Student: This site on GrpE, from unclassified Candidatus Micrarchaeota, mixes charged side chains with glycines and a few greasy residues. How does a nanobody make up for the water it strips from those polar groups?

Tutor: In principle, by pairing charges, supplying hydrogen bonds and fitting closely. Every structure and outcome here is a computed prediction, with no assay behind it.

Student: The target is: MKREEGEEGKKREKNERERQRIKRKKNGSELALNRGGLEDMDKGKETAQEAKKAEASEKPQEEKFAELTEKYLRLAAEFDNYKKRIEKEKGMLVRIGEEKAVSALLPVLDDLEGAREAVKEENARKGIEMLKQKVWGVLQKEGLVKVRSEGKFDENLHEAVMSEKGEEEGKITKVILEGYAFRGKVIRHAKVCVSKKEGGN

The starting nanobody is: QVQLVESGGGLVQPGGSLRLSCAASGFTFSKYMMNWYRQVPGQGLEWVTSIIDDVDPYYADSVKGRFTVSRDNPKSTVSLQMNSLKPEDTGVYYCMAPDLKNGDEEHWGQGTQVTVSS

Predicted starting complex, target first:
């Protein structure tokens, strides 16, 4: 059941203020029922019995009001939880967009290295190197880091695309394509060559 | 059945310190990248720090020098030491671990509230 209107946010804020007003009204009604002379209000028992008789004669109305108040409070809490969840989900969606944008720039980083290697003229090559370092510095400040390119192969960080004979099983011998992590999440695995022990597979 | 549970939040005065803890279960902890994020009121979800593999942890500029993340692999915990706290550090702090089998999935804790106020 969708309450039928996209105004739930505004309605929730109104419901919170309405809950406070309803509680005050209920307290005022109870005081009004007891205010007739005040003779037993401080003593309690006989005034409470008279209030109970008055409440009993109006019990269906008092029970409906209390029931509606409880439903208001429950709905307000549910809406508050929904709002918190939506804000969290909205933040997660922004993060996903940032990850995709950074991932789309990784080939540019690869191409800058290729351009630096291909350019022969020294001043142009220095210019490309400075641009590459600037781009890297910006992305690194945002949380981009390279995954390690040495040591043991780790399927969580690396993708083995070639193998070669070696003394150890599963050691990284070459990096074919750099891998990156962004804010603690691998957005591109490093493509590596790994060693295979002779006689194994 | 991966579970992450944060603890250690609370109310603290500006300039004070807090130490958050994240207890992890349901996976091989030493292999996971561990992260701290925070939801600041009126702002989006903000990356705070990460510790990946055995490399040094790295931090958002806004907390660098004040926050220190560490992990205790035998205890399957990640801790965040927060010093010199400022009112703008107020928020719900989450730990997060990306799913190692599917990089699109992330495991999040329920969060712990940190309030920095006079």
């Amino acid at each position: 059941m969708k309450r039928e209107e996209g105004e739930e946010g505004k309605k929730r804020e109104k419901n919170e203020r309405e809950r406070q007003r309803i509680k005050r009204k209920k307290n005022g009604s109870e005081l009004a029922l007891n205010r007739g002379g005040l003779e037993d209000m401080d003593k309690g028992k006989e005034t409470a019995q008279e209030a109970k008789k008055a409440e009993a004669s109006e019990k269906p109305q008092e029970e409906k009001f209390a029931e509606l108040t409880e439903k208001y409070l429950r709905l307000a809490a549910e809406f508050d939880n929904y709002k918190k969840r939506i804000e969290k989900e909205k933040g997660m969606l922004v993060r996903i967009g940032e990850e995709k944008a950074v991932s789309a720039l990784l080939p540019v980083l690869d191409d800058l290295e290729g351009a630096r290697e291909a350019v022969k003229e020294e001043n142009a090559r220095k210019g490309i190197e400075m641009l590459k370092q600037k781009v890297w510095g910006v992305l690194q400040k945002e949380g981009l880091v390279k995954v390690r390119s040495e040591g043991k192969f780790d399927e969580n960080l690396h993708e083995a695309v070639m193998s070669e004979k070696g003394e150890e099983e599963g050691k990284i011998t070459k990096v074919i394509l750099e891998g990156y992590a962004f804010r603690g999440k691998v957005i591109r695995h490093a493509k590596v060559c790994v060693s295979k022990k002779e006689g194994g597979n | 059945q991966v579970q992450l549970v944060e603890s250690g939040g609370g109310l603290v005065q500006p300039g004070g310190s807090l130490r958050l803890s994240c207890a992890a279960s349901g996976f091989t902890f030493s292999k996971y990248m561990m992260n701290w994020y925070r939801q600041v009121p009126g702002q989006g979800l903000e990356w705070v720090t990460s510790i990946i593999d055995d490399v040094d942890p790295y931090y958002a500029d806004s907390v660098k020098g004040r926050f220190t993340v560490s992990r205790d692999n035998p205890k399957s915990t990640v801790s965040l030491q927060m010093n010199s706290l400022k009112p703008e550090d107020t928020g719900v702090y989450y730990c997060m671990a990306p799913d190692l089998k599917n990089g699109d999935e992330e495991h999040w804790g329920q969060g712990t509230q940190v309030t920095v106020s006079s």

Numbering is sequential along each chain, not by an antibody scheme. Substitutions are in the nanobody, and the contact partners I name are GrpE's.

Take Tyr58→Lys with Gly103→Thr. Tyr58 hydrogen-bonds to the backbones of Gly143, Arg183 and Gly184 and rests against Val145; Gly103's backbone bonds to Lys185. Verdict?

Tutor: Predicted detrimental. Thr103 keeps its bond, but Lys58 retains only Val145, which may explain the loss.

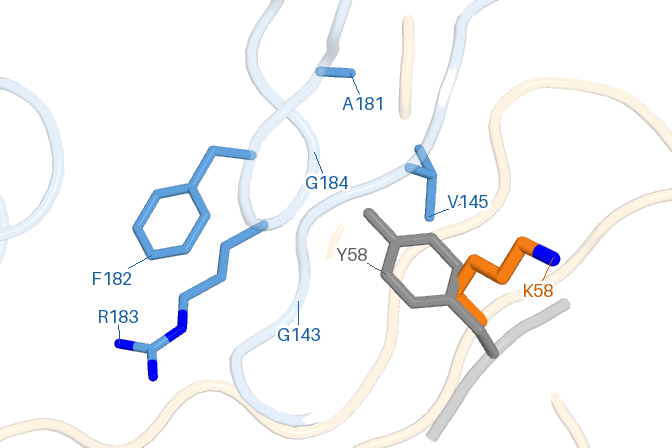
Tyr58→Lys near GrpE's Gly143, Val145 and Arg183, with the old side chain gray, the new orange and target residues blue. Each close-up shows one of several predicted models, with close polar atoms joined by dashes; the text goes by what most predictions agree on, which may be fewer bonds.

Student: Asn35 bonds to Gly184's backbone, and Ile52 grazes Val145 and Ala181. Should Asn35→Lys with Ile52→Phe enhance or reduce affinity?

Tutor: It is expected to reduce it sharply, with no reliable pose. Either larger residue might crowd the site.

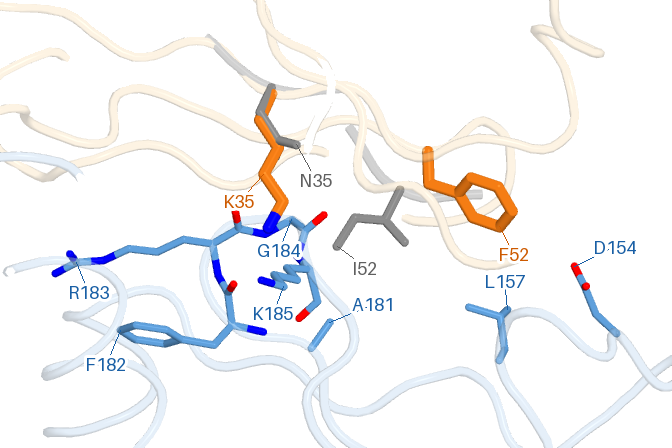
Asn35→Lys and Ile52→Phe overlaid on the earlier pose, near GrpE's Ala181 and Gly184.

Student: Pro98 lies against Lys185, and Glu106 forms salt bridges with Arg95 and Lys185. Is the effect of Pro98→Ser with Glu106→Trp positive, negative or null?

Tutor: Strongly negative in the model, which cannot place the nanobody. Losing the acid between two positive charges is a plausible cause.

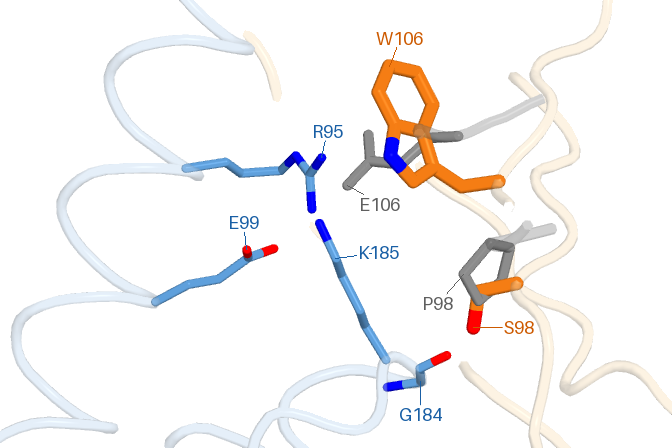
Pro98→Ser and Glu106→Trp overlaid on the earlier pose, near GrpE's Arg95 and Lys185.

Student: Met33 touches Gly184 and Val186, and Ser50 bonds to Gly184's backbone. What happens with Met33→Tyr and Ser50→Tyr?

Tutor: Predicted binding drops steeply, and the pose becomes uncertain. There may be no room for two rings.

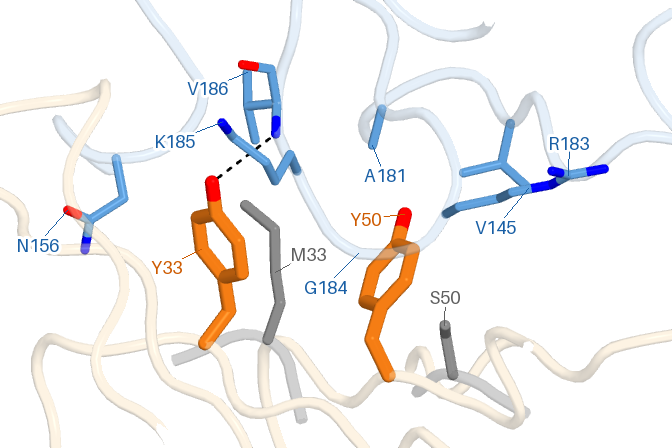
Met33→Tyr and Ser50→Tyr near GrpE's Gly184 and Val186.

Student: Is Asp53→Tyr with Glu106→Phe harmful or helpful? Asp53 pairs with Arg148, and Glu106 with Arg95 and Lys185.

Tutor: Very harmful, the prediction suggests, with no dependable placement. Neutral rings cannot replace those salt bridges.

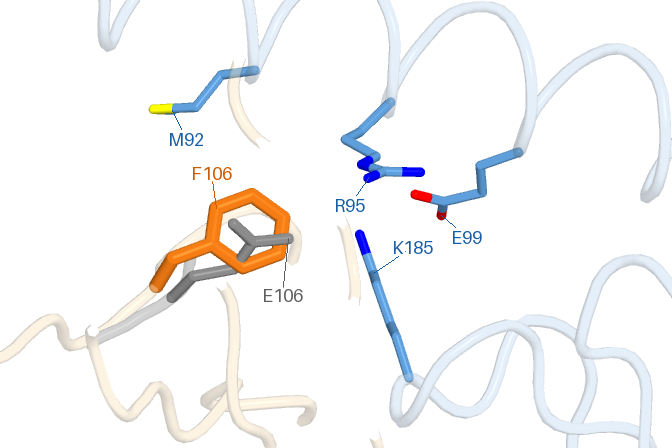
Glu106→Phe near GrpE's Arg95, Glu99 and Lys185.

Student: Tyr58→Phe removes the hydroxyl facing GrpE's backbone, and Glu106→Gln the charge facing Arg95 and Lys185. Verdict?

Tutor: Predicted highly detrimental, without a settled pose. Shapes hardly change, so the polar chemistry probably matters, though either substitution could be responsible.

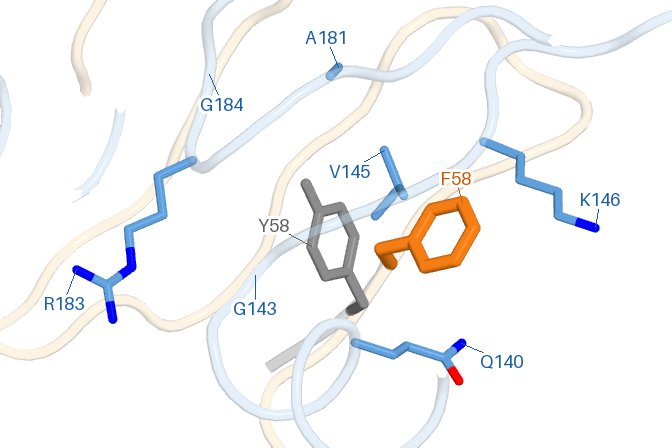
Tyr58→Phe near GrpE's Gly143, Val145 and Arg183.

Student: Next, Tyr58→Trp at that backbone contact, with Leu100→His where leucine meets Asn156. Enhancing or reducing?

Tutor: Expected to be reducing. Trp58 keeps only Val145, and His100 just skims Glu155 and Asn156. Contacts are gained and lost elsewhere, but these two weakened positions seem to dominate.

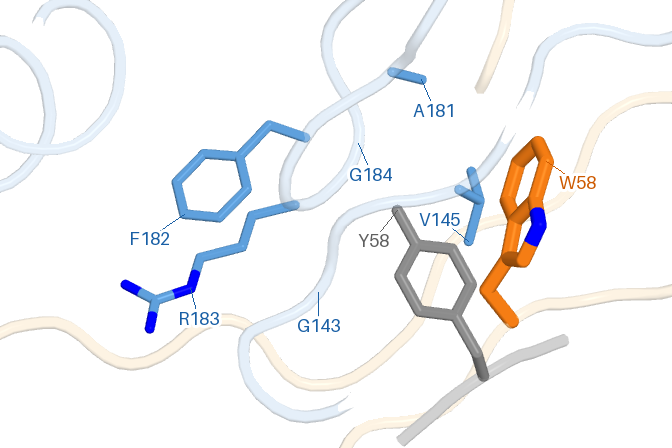
Tyr58→Trp near GrpE's Gly143, Val145 and Arg183.

Student: Lys31 brushes Asn156. Is Lys31→Phe, with Tyr58→Asn beside Val145, positive or negative?

Tutor: Heavily negative as computed. No convincing complex emerges, so there are no contacts to explain it.

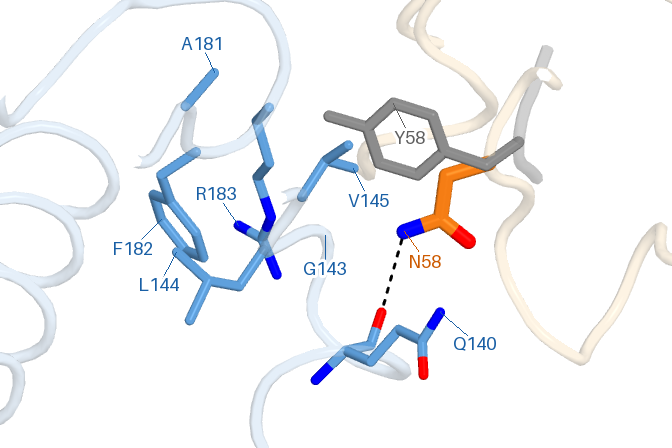
Tyr58→Asn near GrpE's Gln140, Gly143 and Val145.

Student: Suppose Tyr58→Asn comes instead with Asp53→Leu, replacing Arg148's partner. What happens?

Tutor: Predicted binding decreases, though less severely. Asn58 touches Val145 and bonds to Gln140's backbone, while Leu53 loses the salt bridge and only grazes Asp154. Asn58 can support a pose, so Phe31 may have contributed to the previous result.

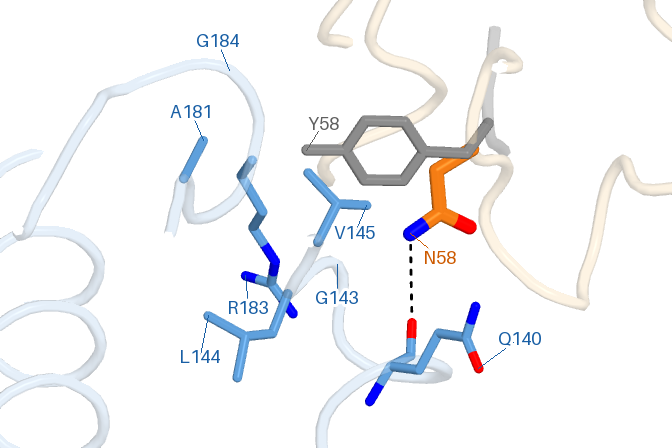
Tyr58→Asn near GrpE's Gln140, Val145 and Gly184.

Student: Asn35 and Ser50 both bond to Gly184's backbone. Is Asn35→Tyr with Ser50→Asp harmful or helpful?

Tutor: Apparently very harmful, with no trustworthy pose predicted. Bulk and a partly buried charge probably suit that backbone poorly.

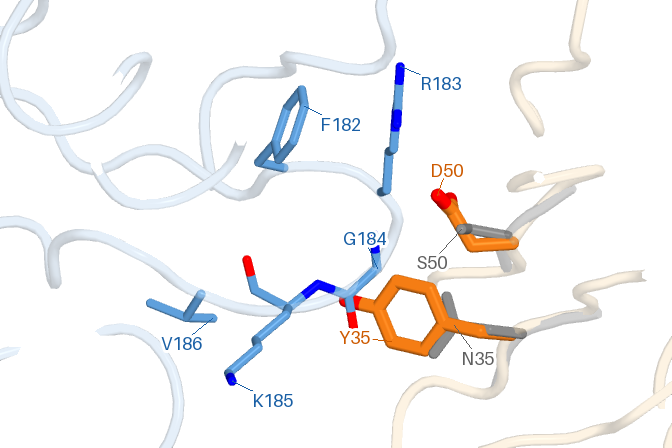
Asn35→Tyr and Ser50→Asp overlaid on the earlier pose, near GrpE's Arg183 and Gly184.

Student: Verdict on Lys31→Asn, at the edge of Asn156, with Tyr58→Gly beside Gly143 and Val145?

Tutor: Predicted severely detrimental, and the placement is unresolved. Glycine offers nothing to replace the ring, which may leave a gap.

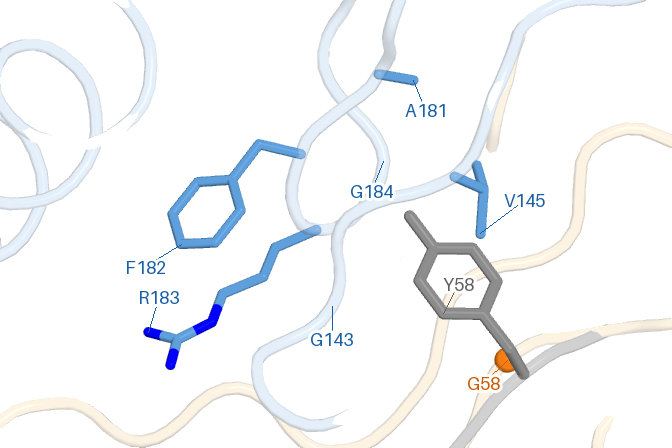
Tyr58→Gly overlaid on the earlier pose, near GrpE's Gly143, Val145 and Arg183.

Student: Ser50→Arg and Tyr58→Ile replace two partners of Gly184's backbone. Enhancing or reducing?

Tutor: Expected to be strongly reducing, with no firm pose. Arginine may be too long, and isoleucine's side chain cannot hydrogen-bond.

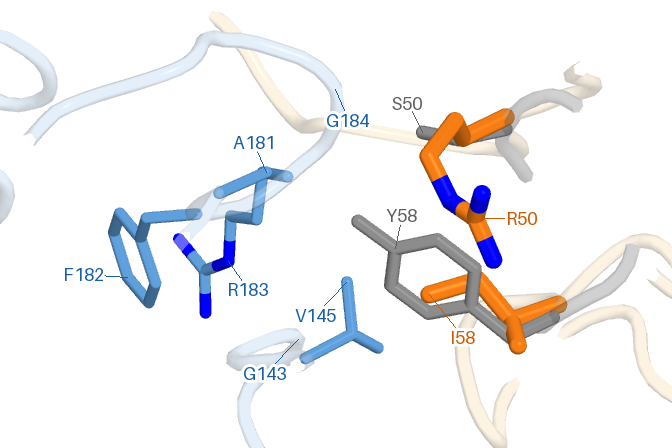
Ser50→Arg and Tyr58→Ile near GrpE's Val145, Arg183 and Gly184.

Student: Asn35→Thr with Ser50→Gly makes two Gly184 partners smaller. Positive or negative?

Tutor: Markedly negative in the prediction. Thr35 scarcely reaches Arg183 and Gly184, Gly50 makes no lasting contact, and the nanobody's Tyr58 loses its bonds to Gly143 and Arg183. Avoiding bulk is apparently not enough; the bonds to Gly184 seem to count.

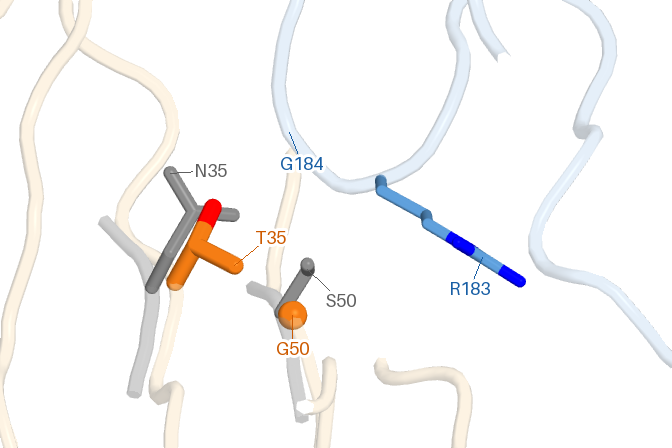
Asn35→Thr and Ser50→Gly near GrpE's Arg183 and Gly184.

Student: What happens with Leu100→Phe, against Asn156, and Glu106→Asp, facing Arg95 and Lys185?

Tutor: Modelled binding falls a long way. Yet Asp106 keeps both salt bridges, and Phe100 adds Val186 to Asn156. The nanobody's Tyr58 loses its bonds to Gly143 and Arg183, but the contacts don't fully explain the drop.

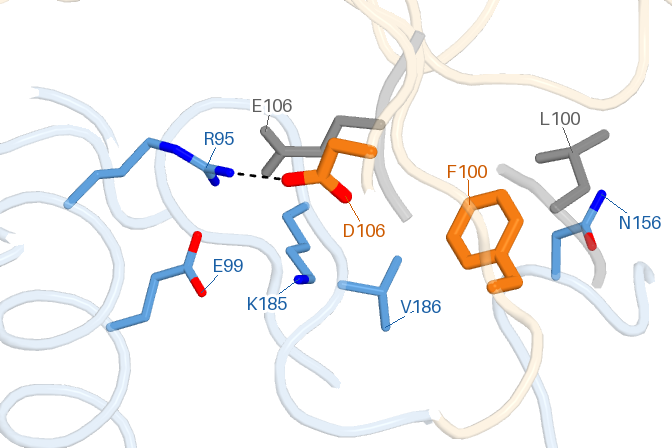
Leu100→Phe and Glu106→Asp near GrpE's Arg95, Asn156, Lys185 and Val186.

Student: Is Met33→Ile with Pro98→Ala harmful or helpful? Met33 covers Gly184 and Val186, and Pro98 meets Lys185.

Tutor: Helpful, by prediction, and this candidate becomes the working design. Ile33 keeps Gly184, which Ala98 just brushes. In the nanobody's CDR3 loop, Leu100 gains a backbone bond to GrpE's His189, and Asp104 a salt bridge to its Lys185. Removing proline may let the loop resettle, though neither substitution is isolated. Tyr58 loses the same two bonds as in the previous candidate, so they appear dispensable here.

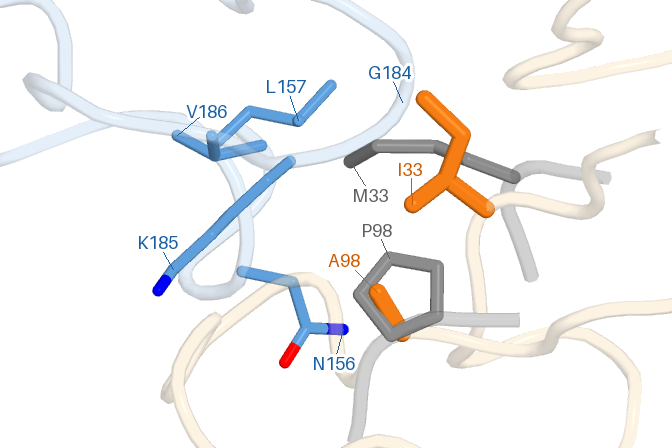
Met33→Ile and Pro98→Ala near GrpE's Gly184, Lys185 and Val186.

Student: In that working design, Asp104 pairs with Lys185 and Glu106 with Arg95. Verdict on Asp104→Ser with Glu106→Gly?

Tutor: Predicted very detrimental, with no credible pose. Both positive charges lose their partners, the likely cause.

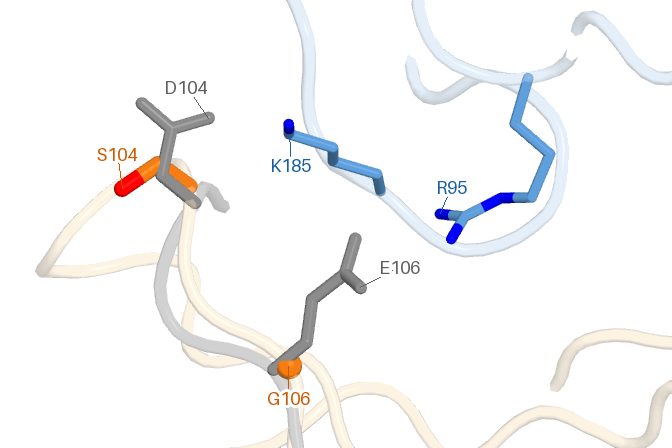
Asp104→Ser and Glu106→Gly overlaid on the earlier pose, near GrpE's Arg95 and Lys185.

Student: Asp54 has no regular contact, while Leu100 touches Asn156 and bonds to His189 through its backbone. Is Asp54→Glu with Leu100→Met enhancing or reducing?

Tutor: Expected to be enhancing, so both carry forward. Met100 keeps those contacts and adds Leu157, while Glu54 has no consistent partner. The nanobody's Lys31 and Ile52 settle against GrpE's Asn156 and Leu157, although its Asp104 loses the salt bridge. Flexible methionine may fit this loop better, but Glu54 could contribute indirectly.

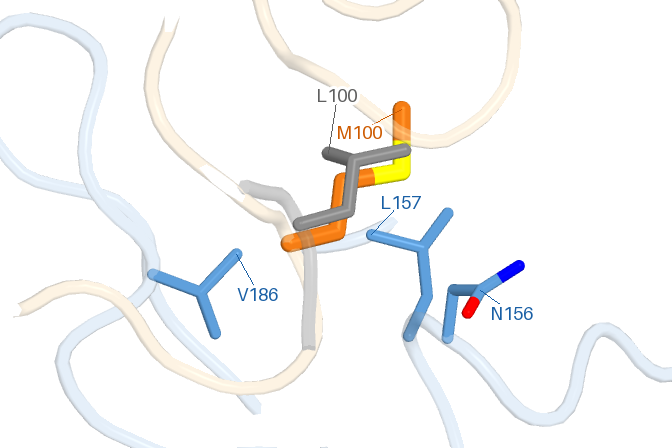
Leu100→Met near GrpE's Asn156, Leu157 and Val186.

Student: Which design is best overall?

Tutor: That one, carrying Met33→Ile, Asp54→Glu, Pro98→Ala and Leu100→Met. It is predicted to bind far better than the start, with a confidently modelled interface.

Its sequence is: QVQLVESGGGLVQPGGSLRLSCAASGFTFSKYIMNWYRQVPGQGLEWVTSIIDEVDPYYADSVKGRFTVSRDNPKSTVSLQMNSLKPEDTGVYYCMAADMKNGDEEHWGQGTQVTVSS

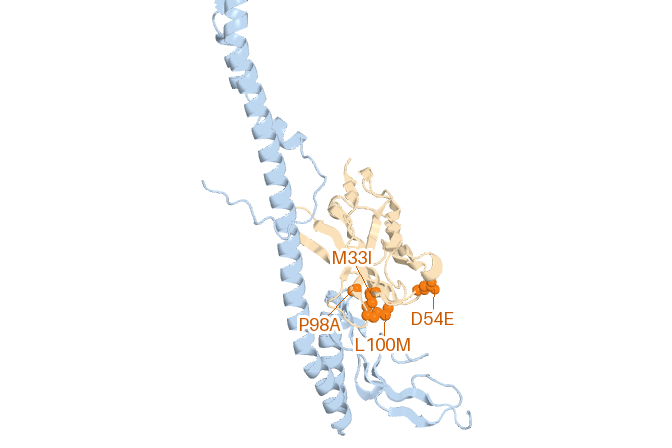
The final complex, with GrpE pale blue, the nanobody pale orange and the substituted side chains as orange spheres.

Student: So what does this target want?

Tutor: The predictions favor compact hydrogen-bonding residues, the nanobody's Asn35 and Ser50, against GrpE's Gly184 backbone, with Ile33 alongside. They favor glutamate at 106 facing the target's Arg95 and Lys185, tyrosine at 58 on its Val145, and Ala98 with a flexible, greasy Met100 reaching its Asn156 and Leu157. Framework residues Tyr37, Leu45, Trp47, Tyr94 and Trp108 also line the interface, though none was varied.

They disfavor bulk or charge beside the target's Gly184, shrinking the nanobody's 35 and 50 together, and replacing its Tyr58 or Glu106. Since every candidate carries two substitutions, these single-position preferences remain inferences.